Substitutions in a minibinder against a cytoplasmic protein

The target is Cytoplasmic protein: MATNAKADRQFNYDLDYRNLDLRQQPELYRVGKGEMGVLLVRPYKDEILPHWRFKTPEIARESSEKIYQLFLDYKAQGDFVGMDMARKFLQMGYTRSRRYANHASGQKYDGPVPADKKGQSGAHGREQLPRVEDPVKAESARIFYGVYLKAREDPDYKQLRKAWQEKYG

The starting binder is: MDEKYLKIVKSLAKDYEEGKEVSLKEAIEEEGLELEADGFYENFHDAYIEYIKEYKPSIETIEVLEKVNIDILYKLY

Every structure and every effect on binding described here comes from computation, not from experiment.

1. The I59F variant's engagement with the target likely fades. In helix 4 of the binder, I59 only grazes the target's Y13 and M36, whereas the larger phenylalanine lies against both and reaches Q10. Elsewhere, binder E66 loses its contact with target L39. The ring may gain its contacts at the expense of the neighboring fit. The starting design remains the parent.

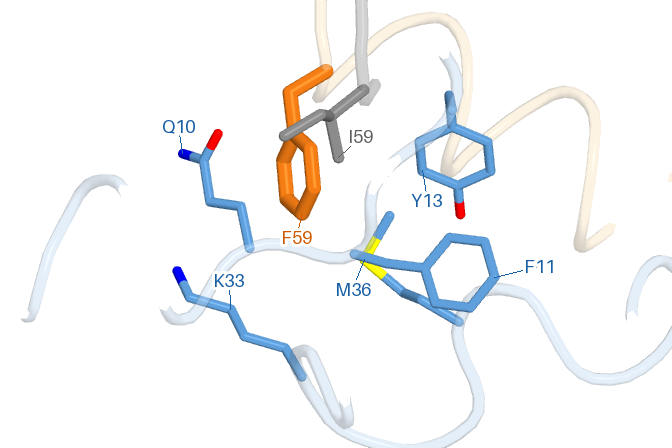
I59F beside target Q10, Y13 and M36, with the old side chain in gray, the new one in orange and target residues in blue. In every panel, a dashed line is a polar contact in that particular model; the text follows the consensus of the predictions, so the two can differ.

2. For binding to the target, E21D/K67D is predicted to be highly beneficial. Binder position 21, in a loop, goes from brushing target Y109 to having no lasting contact. In helix 4, K67 holds a positive charge near the target's R96 and R99, hardly touching them, while D67 forms salt bridges with both. The binder settles differently, and its Y16 leaves target G111. Turning repulsion into attraction is the probable source of the gain, although neither substitution is tested alone. This variant becomes the parent.

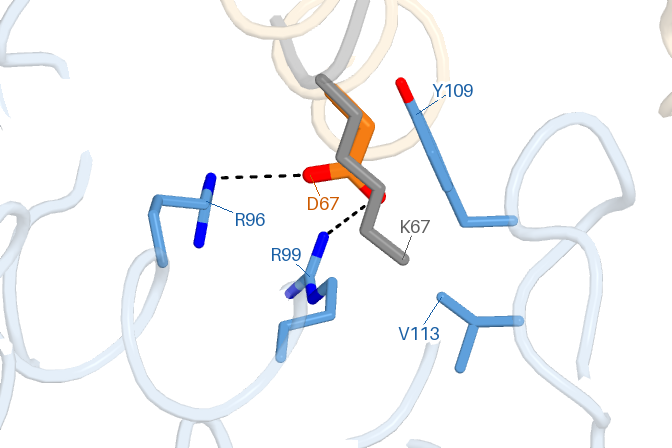
K67D with target R96, R99 and Y109.

3. After Y16M/Y77Q, the predicted affinity for the target is about the same. Binder Y16, in helix 1, only skims the target's V113 and K118, and methionine finds no regular partner. At the binder's C-terminus, Y77 rests against target R53, while glutamine rests against K55 instead. Both tyrosines appear to be peripheral, and the parent is retained.

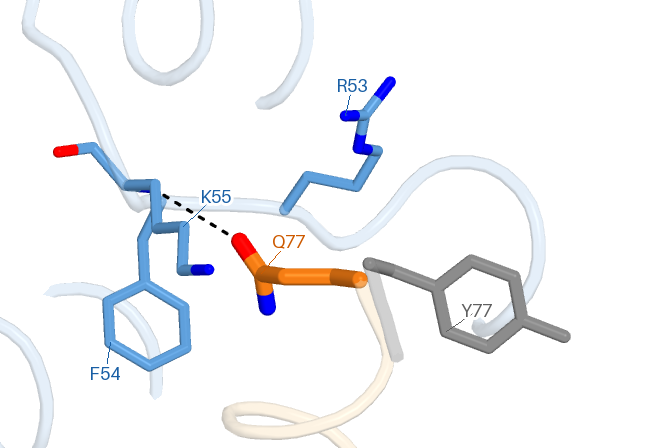
Y77Q with target R53, F54 and K55.

4. D46R likely makes the binder neither tighter nor looser than the parent. D46, in helix 3, forms a salt bridge with target R42, and the arginine that replaces it has no persistent partner. Binder K53 also loses its bridge to target D16, while binder I49 gains contact with target Y17. Since even a charge reversal is tolerated, the bridge to R42 seems to contribute little here. The parent is unchanged.

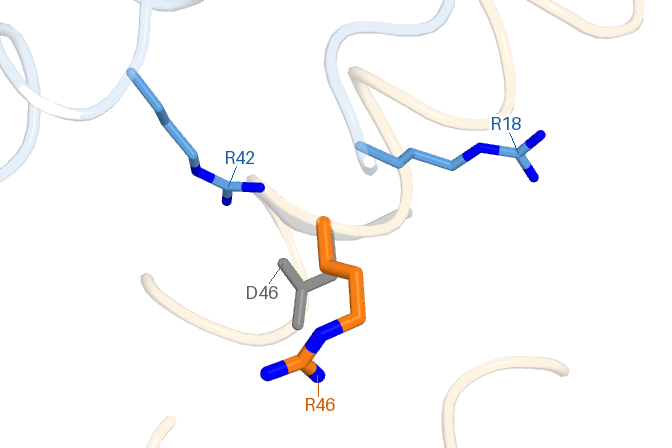
D46R with target R18 and R42.

5. The D46S/Y48K variant's engagement with the target likely fades sharply. Both positions lie in helix 3: serine gives up the salt bridge to target R42, and lysine gives up the tyrosine's contact with target L40. The binder moves, and its I49 replaces its I52 against L40. Binder E66 loses target L39 and R96, with binder D71 now bridging to R96, and binder K53 comes near the like charge of target R18. Because position 46 has already tolerated the loss of its acid, the missing aromatic ring is the stronger suspect. The variant is discarded.

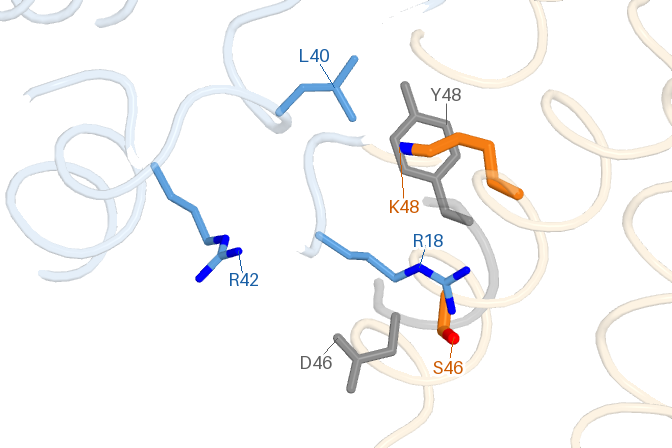
D46S/Y48K with target R18, L40 and R42.

6. For binding to the target, E66D is predicted to be beneficial. In helix 4, E66 touches target L39 and forms a salt bridge with R96. Aspartate, shorter by one methylene group, keeps only the L39 contact. As the binder readjusts, its D46 gains a salt bridge to target R18 and its I70 reaches target F54, though its H45 no longer lies against L39. The shorter acid may allow a better overall seating that outweighs the lost bridge. E66D is carried forward, so the parent is now E21D/E66D/K67D.

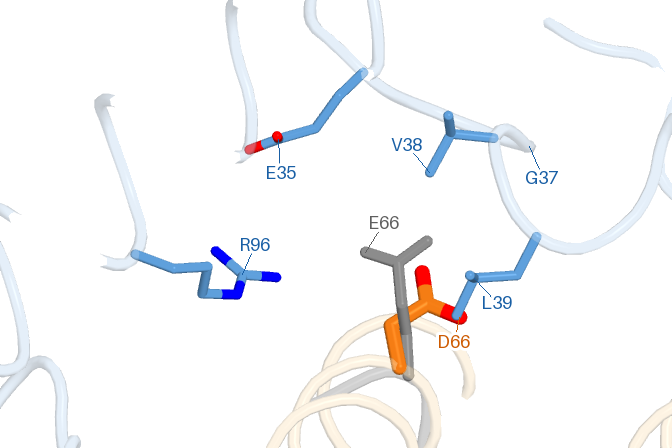
E66D with target E35, L39 and R96.

7. After D67L/D71E, the predicted affinity for the target is lower. Leucine at binder position 67 lies along the target's R96, R99 and Y109, but cannot form the aspartate's salt bridges. One turn further along helix 4, D71 hydrogen-bonds to target Y100, which the longer glutamate hardly touches. The binder also shifts, separating its I70 from target L39 and breaking the bridge between its D46 and target R18. Nonpolar contact seems a poor exchange for these polar interactions, but the cost cannot be divided between the substitutions. The parent stays.

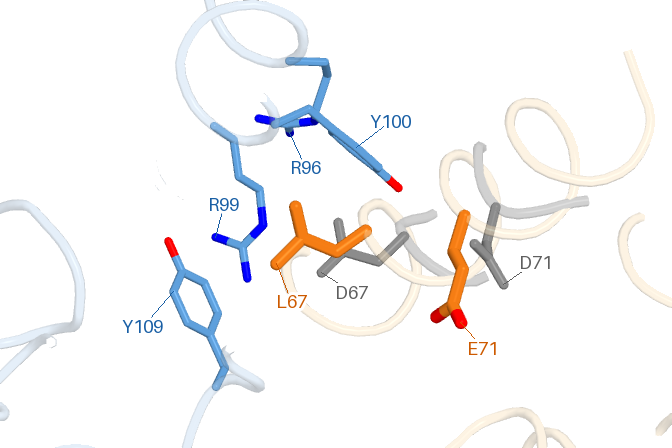
D67L/D71E with target R96, R99, Y100 and Y109.

8. D66N likely makes the binder looser than the parent. Asparagine is nearly the same size as aspartate but carries no charge. D66 sits against target L39, whereas N66, in a repositioned binder, has only glancing contact with L39 and R96. A negative charge may help near the target's R96 even without a direct salt bridge. Taken with E66D, this suggests that both length and charge matter at this position, and D66 is kept.

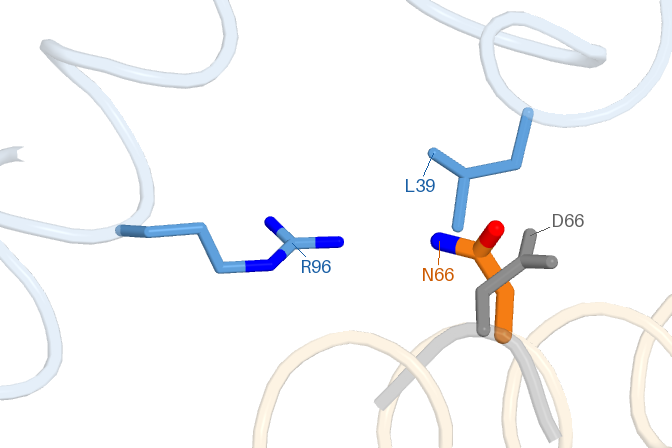
D66N with target L39 and R96.

9. The I49T variant's engagement with the target likely remains steady. I49, in helix 3, leans on target R18. The smaller, more polar threonine keeps that contact and also touches the target's Y17 and L40, while binder D46 loses a backbone hydrogen bond to R18. This partly polar site appears to accept either β-branched residue. With no clear gain, the parent keeps I49.

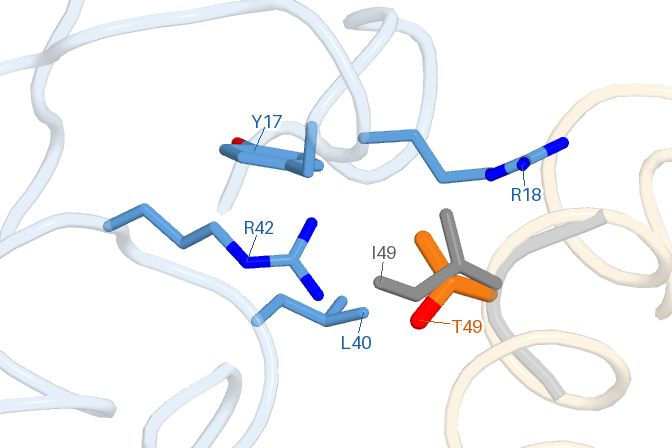
I49T with target Y17, R18 and L40.

10. For binding to the target, D46E is predicted to be detrimental. Binder D46 has a salt bridge and a backbone hydrogen bond with target R18. Glutamate bridges to both R18 and R42, but the hydrogen bond disappears and the binder is displaced. The contacts do not readily explain the result, since I49T loses the same hydrogen bond without apparent cost. An added salt bridge is evidently no guarantee of improvement, and D46 stays.

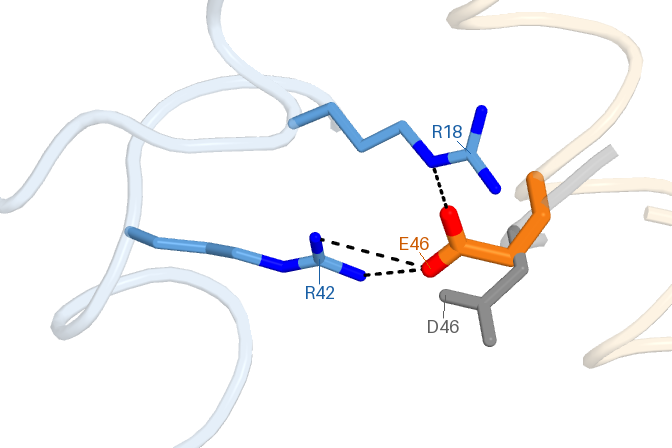
D46E with target R18 and R42.

11. After Y48I/I59Y, the predicted affinity for the target is much lower. In the parent, Y48 of helix 3 covers the target's L39 and L40, and I59 of helix 4 touches target Y13. The variant cannot be placed reliably on the target, so its contacts are unknown. It removes the ring at position 48 and adds one at 59, and each change echoes an earlier unfavorable variant. Either or both could be responsible, and neither is adopted.

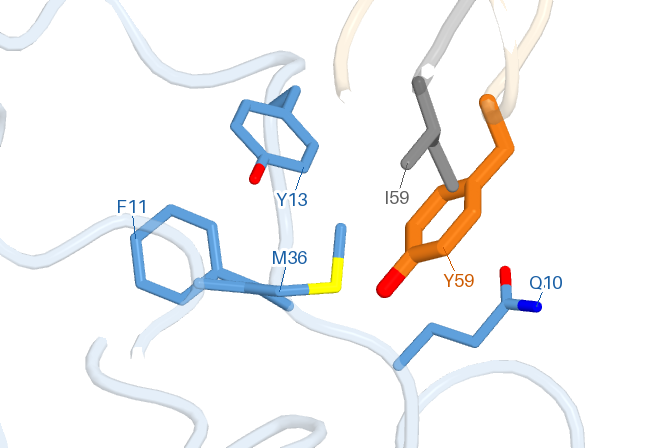
I59Y with target Q10, Y13 and M36.

12. Y74E likely makes the binder far looser than the parent. Near the end of helix 4, Y74 nestles among the target's F54, K55, Y100 and K137, hydrogen-bonding to K137 and, through the backbone, to K55. Glutamate still touches F54, K55 and Y100, but loses both hydrogen bonds and all contact with K137. The binder shifts, its D46 loses its bonds to target R18, and its I59 leaves target Y13. Although the lysines might seem to invite an acid, the site apparently prefers a broad ring with a polar tip. Y74 is retained.

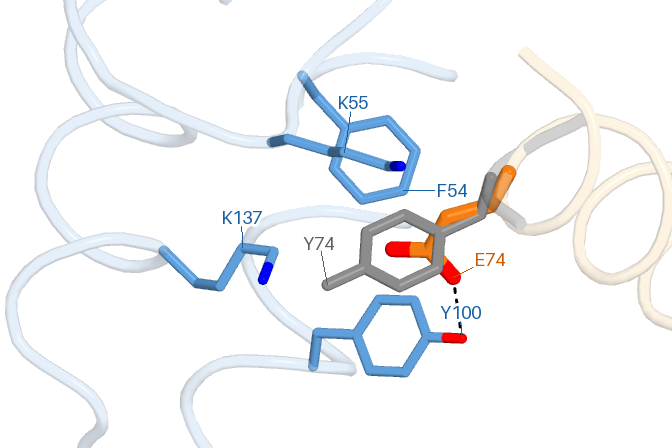
Y74E with target F54, K55, Y100 and K137.

13. The I70L variant's engagement with the target likely fades sharply. I70, in helix 4, occupies a largely hydrophobic pocket formed by the target's L39, W52, F54, M92 and R96. Leucine misses F54 while keeping the other contacts, and the binder changes position. The lost contact alone seems too small to account for so large an effect. Because the two residues are isomers that branch at different carbons, the pocket probably selects for shape as well as hydrophobicity. The parent keeps I70.

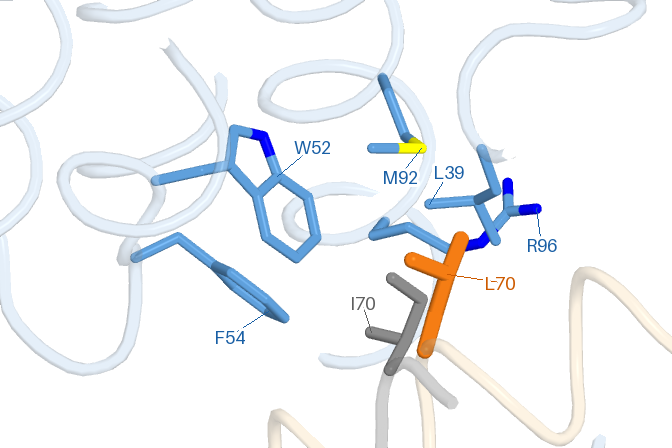
I70L with target L39, W52, F54, M92 and R96.

14. For binding to the target, Y77W is predicted to be neutral. The binder's terminal Y77 makes a backbone hydrogen bond with target R53. Tryptophan instead spreads across the target's W52, R53 and F54, while binder I70 loses touch with F54. These gains and losses may cancel. As with glutamine earlier, the terminus seems tolerant, and the parent is unchanged.

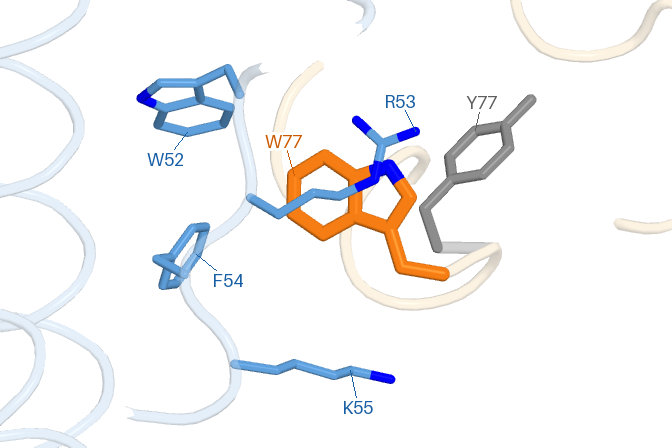
Y77W with target W52, R53 and F54.

15. After E50A, the predicted affinity for the target is about the same. E50, in helix 3, forms a salt bridge with target R18, which alanine scarcely reaches. The binder shifts and its I49 gains target Y17. It loses the backbone hydrogen bond from its D46 to target R18, the bridge from its K53 to target D16, and the contact of its I70 with target L39. The E50 bridge appears dispensable, perhaps because D46 also pairs with R18. The parent stays.

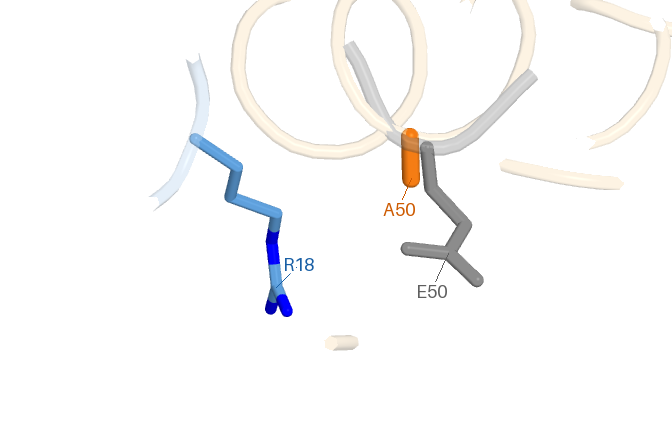
E50A with target R18.

16. Y48H/E50R likely makes the binder far looser than the parent. Histidine, smaller and more polar than tyrosine, fails to hold the target's L39 and L40. Arginine at binder position 50 lies against target R18, replacing a salt bridge with a meeting of like charges. As the binder moves, its H45 and I49 take up contact with target L39 and L40, and its K53 trades the bridge to target D16 for a hydrogen bond to the backbone of target D14. Losing the E50 acid is tolerable on its own, so the likelier causes are the new repulsion, the missing tyrosine or both. The variant is discarded.

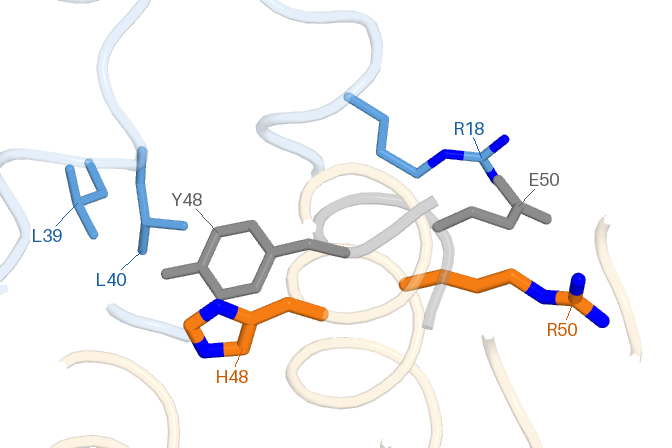
Y48H/E50R with target R18, L39 and L40.

17. The D67Q/Y74D variant's engagement with the target likely fades. Glutamine at binder position 67 hydrogen-bonds to the target's R96, R99 and Y100 and touches Y109, but the salt bridges are gone. Aspartate at 74 keeps contact with target F54 and Y100 and the backbone hydrogen bond to K55, yet cannot reach K137. In the shifted complex, binder D46 loses its bridge to target R18 and binder I70 leaves target L39. Either substitution could carry the cost. The predicted loss is milder than with Y74E alone, possibly because the backbone bond survives. The parent is retained.

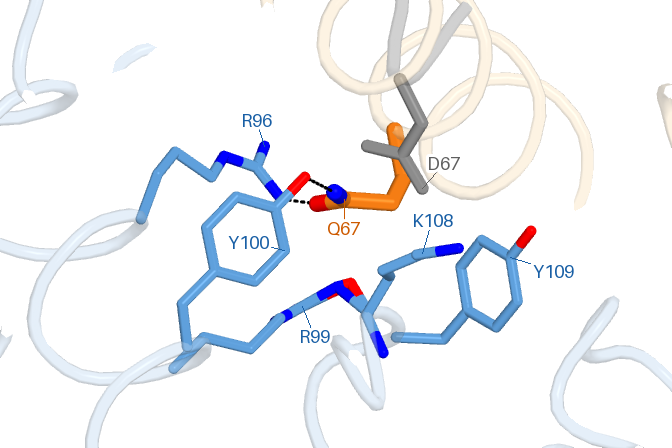
D67Q with target R96, R99, Y100 and Y109.

The best design overall is E21D/E66D/K67D, which has a confidently modelled interface and is predicted to bind far better than the starting design.

Its sequence is: MDEKYLKIVKSLAKDYEEGKDVSLKEAIEEEGLELEADGFYENFHDAYIEYIKEYKPSIETIEVLDDVNIDILYKLY

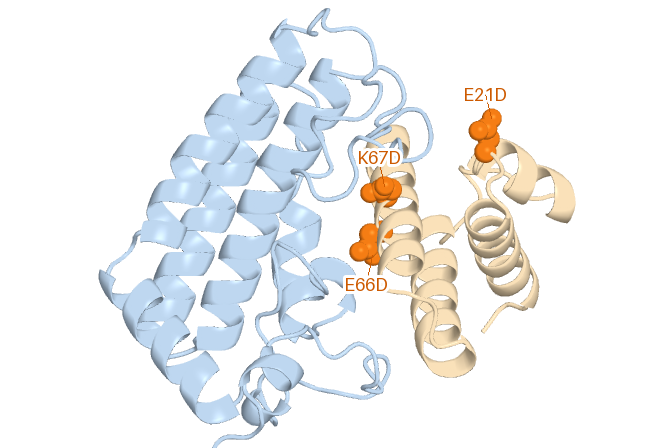
The final complex, with the target in pale blue, the binder in pale orange and the side chains that differ from the start as orange spheres.

The predictions favor a binder that meets this target with closely fitted hydrophobic side chains flanked by short acids. Helix 4 carries much of the interface. The clearest preferences are for isoleucine at 70, in the pocket around target W52, F54 and M92, and tyrosine at 74, between target F54, Y100 and K137. At 66, beside target L39, aspartate is favored over both glutamate and asparagine. Aspartate also appears to suit 67, facing target R96 and R99, and 71, facing target Y100, although those positions change only in paired substitutions. The same caution applies to the tyrosine at 48 in helix 3, which covers target L39 and L40 and is missing only from variants that fare far worse.

Binder positions 16, 49 and 77 appear more forgiving, and the acid at 50 can give way to alanine. The predictions argue against leucine at 70, an acid at 74, an aromatic ring at 59 and glutamate at 46, and more tentatively against a positive charge at 50 or 67, where the target presents arginines. Above all, they favor side chains whose length, shape and charge preserve the seating of both helices over those that merely add contacts.